Q: An aspartate sits on a loop between two strands of the target, with glutamates close by. How does an antibody Fv meet such a site on bacterial glutamyl-tRNA amidotransferase?

The target sequence is: MRGLELNGNLLAVGATFARETTTSRSYRLWSIDDRHPAMVRVAQGGTTIAVEVWEVPAAGLAAIVLGEPRGLCVGKVCLADGEETLGVLGEPALCEGQREITEYGGWRAYLAARGTS

The starting design is: VH: QVHLVQSGSELKKPGASVKVSCKASGYTFTGSTRKWVRQAPGQGLEWMGWINTDIGEQAYAQGFTGRFVFSLDTSVDTAFLEISSLKTEDTGIYYCATYRPQEYDPETGTFYSRLVWGRGTLVTVSS VL: QSVLTQPPSASGTPGQSVNISCSGSSSIIGRDRVYWYQQLPGTAPKLLIYRNDKRPSGVPDRFSGSKSDTSASLAISGLRSEDEADYYCATFDESEEDNLFGGGTKLTVL

A: Heavy Trp50 and light Phe92 lie against that aspartate, target Asp81. Numbering is sequential along each chain, and residues not marked heavy or light belong to the target. All structures and binding outcomes here come from computation, not experiment.

Q: Each trial modifies the template, the best design so far. What does heavy Trp50→Ser/light Arg31→Trp do?

A: It is predicted to weaken binding greatly. In the template, heavy Trp50 in CDR-H2 covers Ser24, Cys78, Asp81 and Gly82, while light Arg31 only grazes Glu20. The variant has no reliable pose, so its contacts are unknown. Losing the broad indole ring is the likelier cause, though neither substitution is isolated.

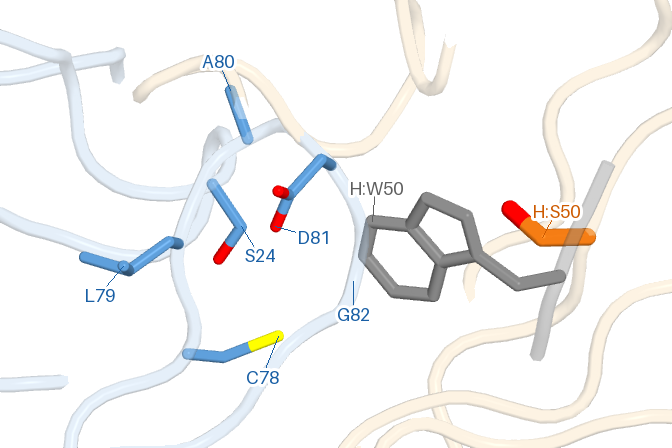
Heavy Trp50→Ser is overlaid on the earlier pose near Ser24, Cys78, Asp81 and Gly82, with the old side chain gray, the new one orange and target residues blue. In every panel, a dashed line is a polar contact in that particular model; the description keeps to bonds found in a majority of the models.

Q: What about heavy Tyr99→His/light Phe92→Lys?

A: The modelled interface deteriorates. Heavy Tyr99 rests against Glu83, which histidine hardly reaches. Light Phe92 covers Ala80 and Asp81; lysine forms salt bridges to Asp81 and Glu83 but brings its positive charge near Arg19. The pose moves, and heavy Ser113 loses its hydrogen bond to Glu83. The new charge pairs apparently cannot repay the lost aromatic packing.

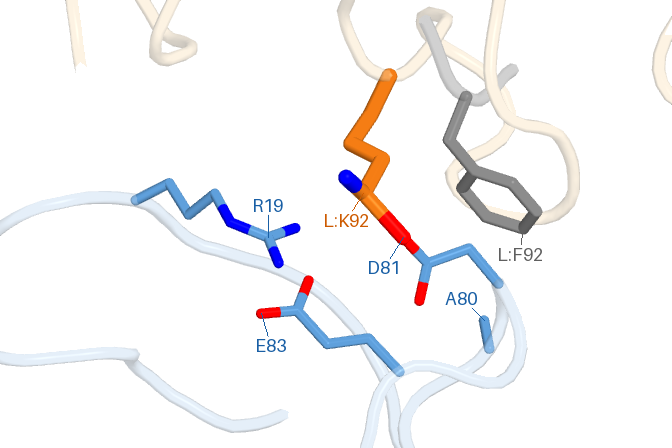
Light Phe92→Lys is shown with Arg19, Ala80, Asp81 and Glu83.

Q: How does heavy Ser113→Asn/light Arg33→Tyr fare?

A: It is computed to be favorable and becomes the template. Heavy Asn113 in CDR-H3 keeps serine's hydrogen bond to Glu83, packs against that residue and also bonds to the Glu84 backbone. Light Arg33 in CDR-L1 bonds to Thr21 but crowds Arg19 with like charge. Tyrosine lies against Arg19 without that repulsion and hydrogen-bonds to Glu55. Light Asp32 also gains a salt bridge to Arg19. Either substitution could account for the gain.

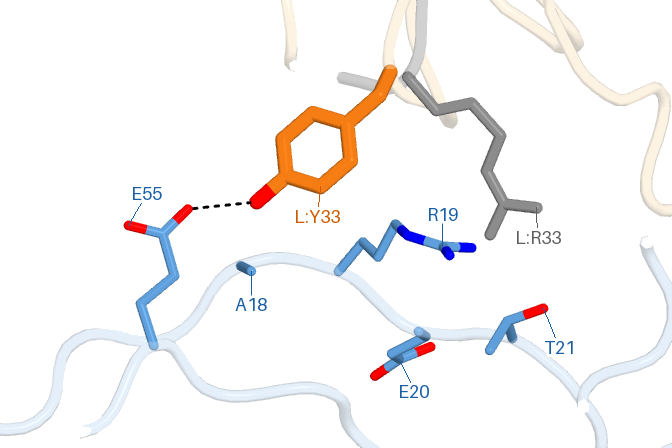
Light Arg33→Tyr appears with Arg19, Thr21 and Glu55.

Q: And light Glu94→Asp/light Glu97→Ala, both in CDR-L3?

A: Predicted binding is about the same, so the template stays. The shorter light Asp94 preserves the hydrogen bond and packing at Thr21. Light Ala97 gives up the salt bridge to Arg25, which suggests that this pair contributes little.

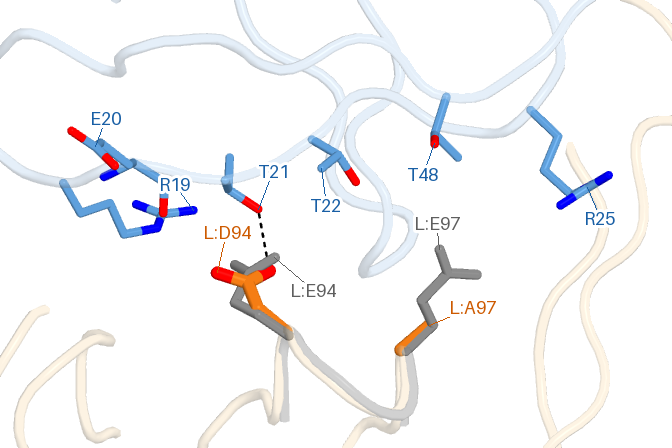
Light Glu94→Asp/light Glu97→Ala is shown with target residues including Thr21 and Arg25.

Q: What follows from heavy Thr110→Leu/light Arg31→Tyr?

A: The variant is inferior by the score. Leucine touches Glu55 as threonine does, and light Tyr31 turns a glancing contact into packing on Glu20 and a hydrogen bond to its backbone. However, light Arg51 loses its salt bridge to Glu55. A larger nonpolar neighbor may disturb that pair.

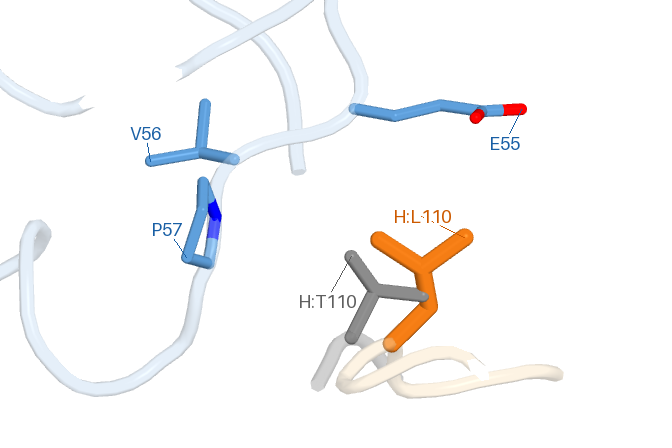
Heavy Thr110→Leu is drawn beside Glu55, Val56 and Pro57.

Q: What happens with heavy Pro101→Leu/heavy Tyr104→Leu?

A: The modelled interface improves, and both substitutions are carried forward. Neither original CDR-H3 residue has a lasting target contact. Heavy Leu101 now packs against Lys76, whose long hydrocarbon stem can suit a nonpolar partner, and heavy Leu104 brushes Ala58. The added packing, or a change in loop shape, may outweigh the hydrogen bond lost between heavy Asn52 and Glu84.

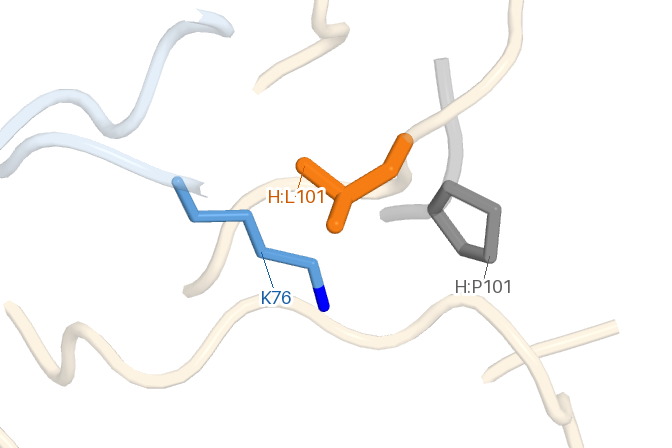
Heavy Pro101→Leu is shown next to Lys76.

Q: Now take heavy Ile55→Glu/heavy Gly109→Ala/light Arg31→Leu/light Asn99→Gly.

A: This is computed to be strongly unfavorable. Heavy Glu55 adds a salt bridge to Arg41, where isoleucine only packs, but heavy Asp54 loses its own, so the acids may compete. Light Gly99 abandons asparagine's packing and backbone hydrogen bond at Asp81. Heavy Leu101 also leaves Lys76, and light Glu94 loses a salt bridge to Arg19. Heavy Ala109 and light Leu31 keep their predecessors' contacts. The cost cannot be assigned to any one substitution.

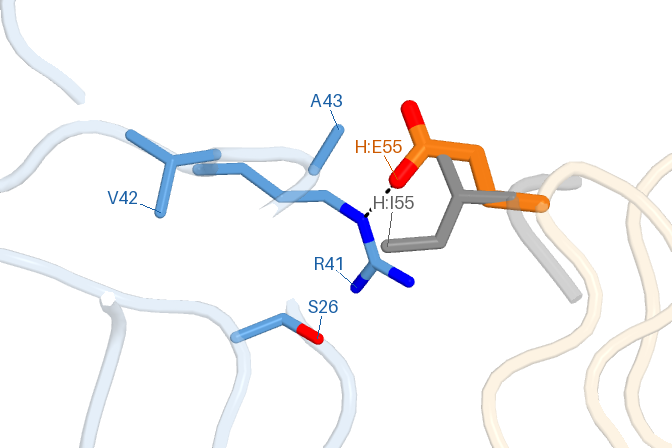
Heavy Ile55→Glu appears with Ser26, Arg41, Val42 and Ala43.

Q: What is the outcome of heavy Gly31→Ser/heavy Thr110→Ser?

A: It is level by the score and is not retained. Heavy Ser31 hydrogen-bonds to Glu84, which glycine scarcely meets. Heavy Ser110 trades threonine's packing along Glu55, Val56 and Pro57 for a bond to the Val56 backbone. Heavy Asn52 gains bonds to Arg41 and Glu84, while heavy Ser32, heavy Glu57 and heavy Leu101 each give up an interaction. Gains and losses seem to cancel.

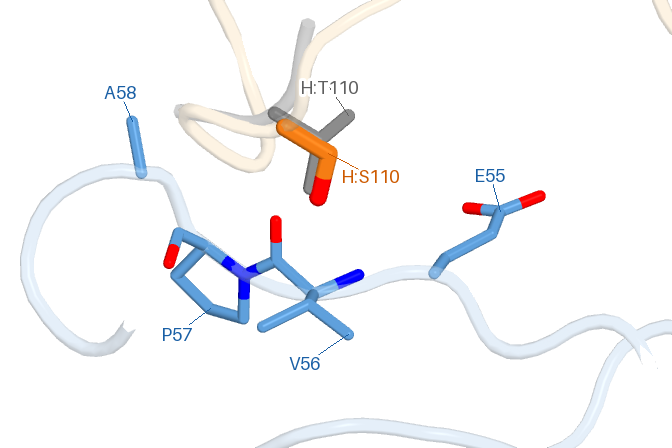
Heavy Thr110→Ser is shown with Glu55, Val56, Pro57 and Ala58.

Q: And heavy Phe29→Ser/heavy Gly31→Ser/heavy Gly109→Lys/light Asp32→Asn?

A: The combination is predicted to strengthen binding and becomes the template. Heavy Ser31 again bonds to Glu84, and heavy Asn52 to Arg41 and Glu84. Light Asn32 replaces the salt bridge to Arg19 with a hydrogen bond. Heavy Lys109 keeps glycine's backbone bond to Ala58, heavy Phe111 extends to Leu61, and heavy position 29 has no lasting contact either way. Since heavy Ser31 also appears in the preceding neutral trial, the contacts do not single out a cause.

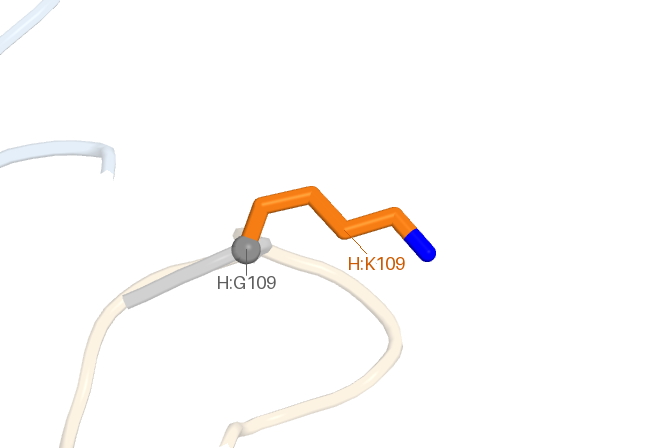
Heavy Gly109→Lys is shown, with no target residue near enough to draw.

Q: What does heavy Gln58→Asp/light Asp98→Glu do?

A: The modelled interface is essentially unchanged, and the template stands. Neither position holds a steady target contact before or after, so the added charge and length presumably find no partner.

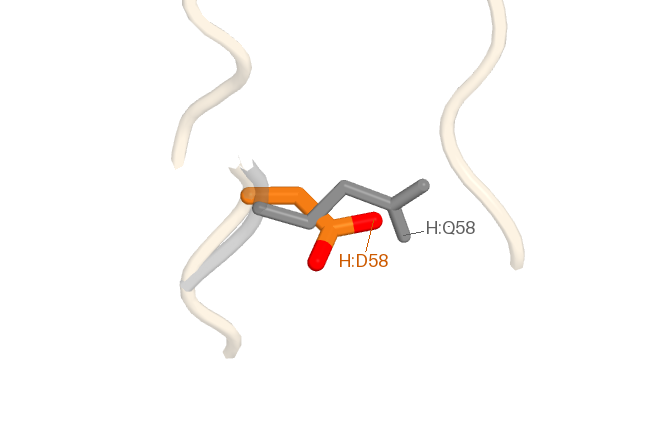
Heavy Gln58→Asp is pictured without target residues, as none lies close enough.

Q: How about heavy Thr33→Val/heavy Phe111→Trp?

A: Binding is predicted to weaken. Valine resembles threonine in shape and packs against Gly82 and Glu84, but lacks the hydroxyl for the hydrogen bond to the Gly82 backbone. Tryptophan covers the same Ala58 and Leu61 as phenylalanine, reaching nothing new. The bonds from heavy Asn52 to Arg41 and from light Asn32 to Arg19 also disappear. The missing hydroxyl is a plausible cause, but the larger ring may share the blame.

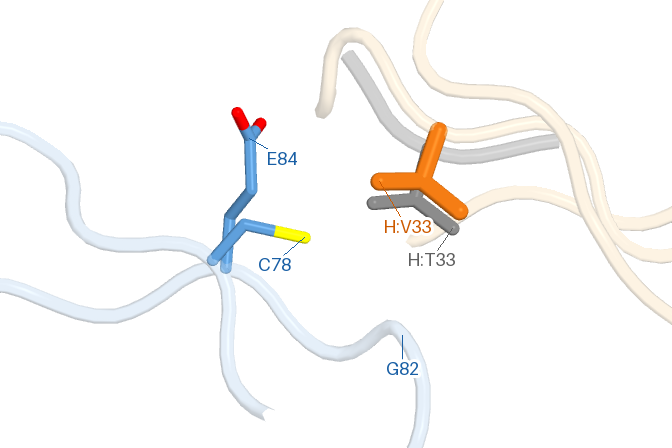
Heavy Thr33→Val is drawn with Cys78, Gly82 and Glu84.

Q: What comes of heavy Thr30→Ile/light Pro56→Leu?

A: It is computed to be about neutral and is left behind. Heavy Thr30 only skims Lys76, and isoleucine makes no lasting contact. Light position 56 in CDR-L2 has none with either side chain. These nonpolar groups seem to have no target surface to cover.

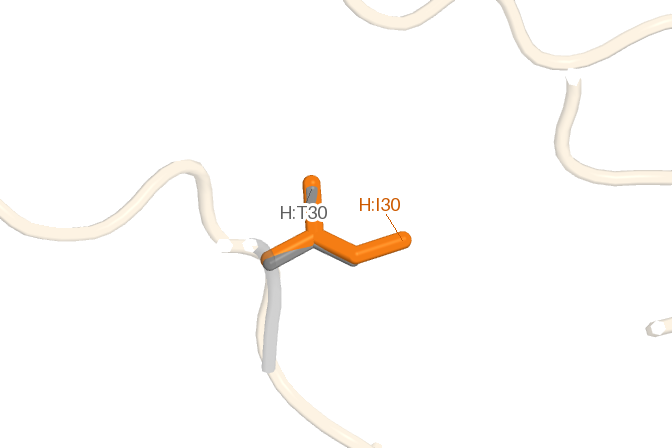
Heavy Thr30→Ile is shown, with no target residue within drawing range.

Q: And heavy Ser31→His/heavy Thr110→His?

A: The modelled interface deteriorates. Heavy His31 loses serine's hydrogen bond to Glu84 and only grazes that residue and Lys76. Heavy His110 keeps Glu55 and Val56 but loses Pro57. Heavy Phe111 also leaves Leu61, and light Arg51 stops packing against Glu55. The rings may be too bulky for places where small hydroxyl side chains fit.

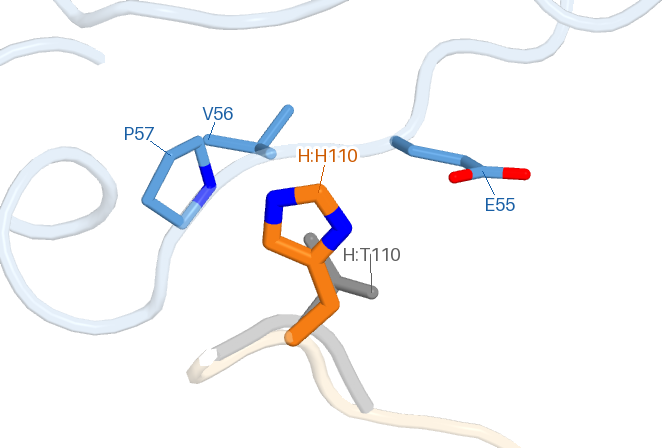
Heavy Thr110→His appears beside Glu55, Val56 and Pro57.

Q: What about heavy Ile55→Gln/light Tyr33→Arg/light Phe92→Leu/light Glu94→Asn?

A: It is far inferior by the score. Heavy Gln55 makes only faint contact with Arg41, where isoleucine packs. Light Arg33 gains a salt bridge to Glu83 but loses tyrosine's bond to Glu55 and restores the like charge beside Arg19. Light Leu92 leaves Ala80 and Asp81 for Arg19, and light Asn94 leaves Thr21 for the Glu20 backbone. With so much disturbed together, each share is unknown.

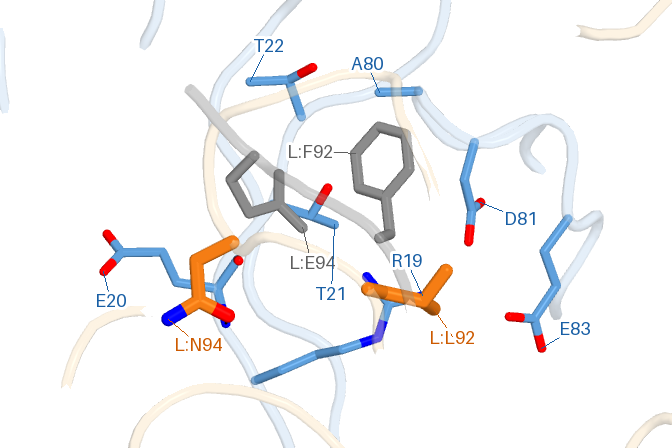
Light Glu94→Asn/light Phe92→Leu is shown with Arg19, Glu20, Thr21, Ala80 and Asp81.

Q: Which design is best overall?

A: The template that carries heavy Phe29→Ser/Gly31→Ser/Pro101→Leu/Tyr104→Leu/Gly109→Lys/Ser113→Asn and light Asp32→Asn/Arg33→Tyr. It is far superior to the start by the score, and its interface is predicted with confidence.

Its sequence is: VH: QVHLVQSGSELKKPGASVKVSCKASGYTSTSSTRKWVRQAPGQGLEWMGWINTDIGEQAYAQGFTGRFVFSLDTSVDTAFLEISSLKTEDTGIYYCATYRLQELDPETKTFYNRLVWGRGTLVTVSS VL: QSVLTQPPSASGTPGQSVNISCSGSSSIIGRNYVYWYQQLPGTAPKLLIYRNDKRPSGVPDRFSGSKSDTSASLAISGLRSEDEADYYCATFDESEEDNLFGGGTKLTVL

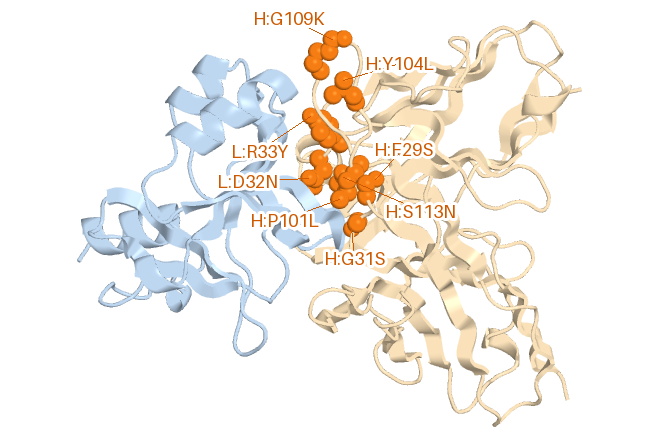
The final complex shows the target in pale blue, the binder in pale orange and the side chains that differ from the start as orange spheres.

Q: What does this target want from a binder?

A: Substitutions come in groups, so single positions remain inferences. The predictions favor aromatic cover around Asp81 and Glu83 from heavy Trp50, heavy Tyr99 and light Phe92. They favor compact hydrogen-bond donors along Asp81 to Glu84: heavy Ser31, heavy Thr33, heavy Asn113 and light Asn99. Nonpolar side chains suit heavy 55 against Arg41, heavy 101 against Lys76 and heavy 111 against Ala58 and Leu61. Target Glu55 is best served by light Tyr33 and light Arg51, with a small residue at heavy 110.

The predictions disfavor positive charge beside Arg19, extra bulk at heavy 31 or 110, and giving up established packing for a new salt bridge.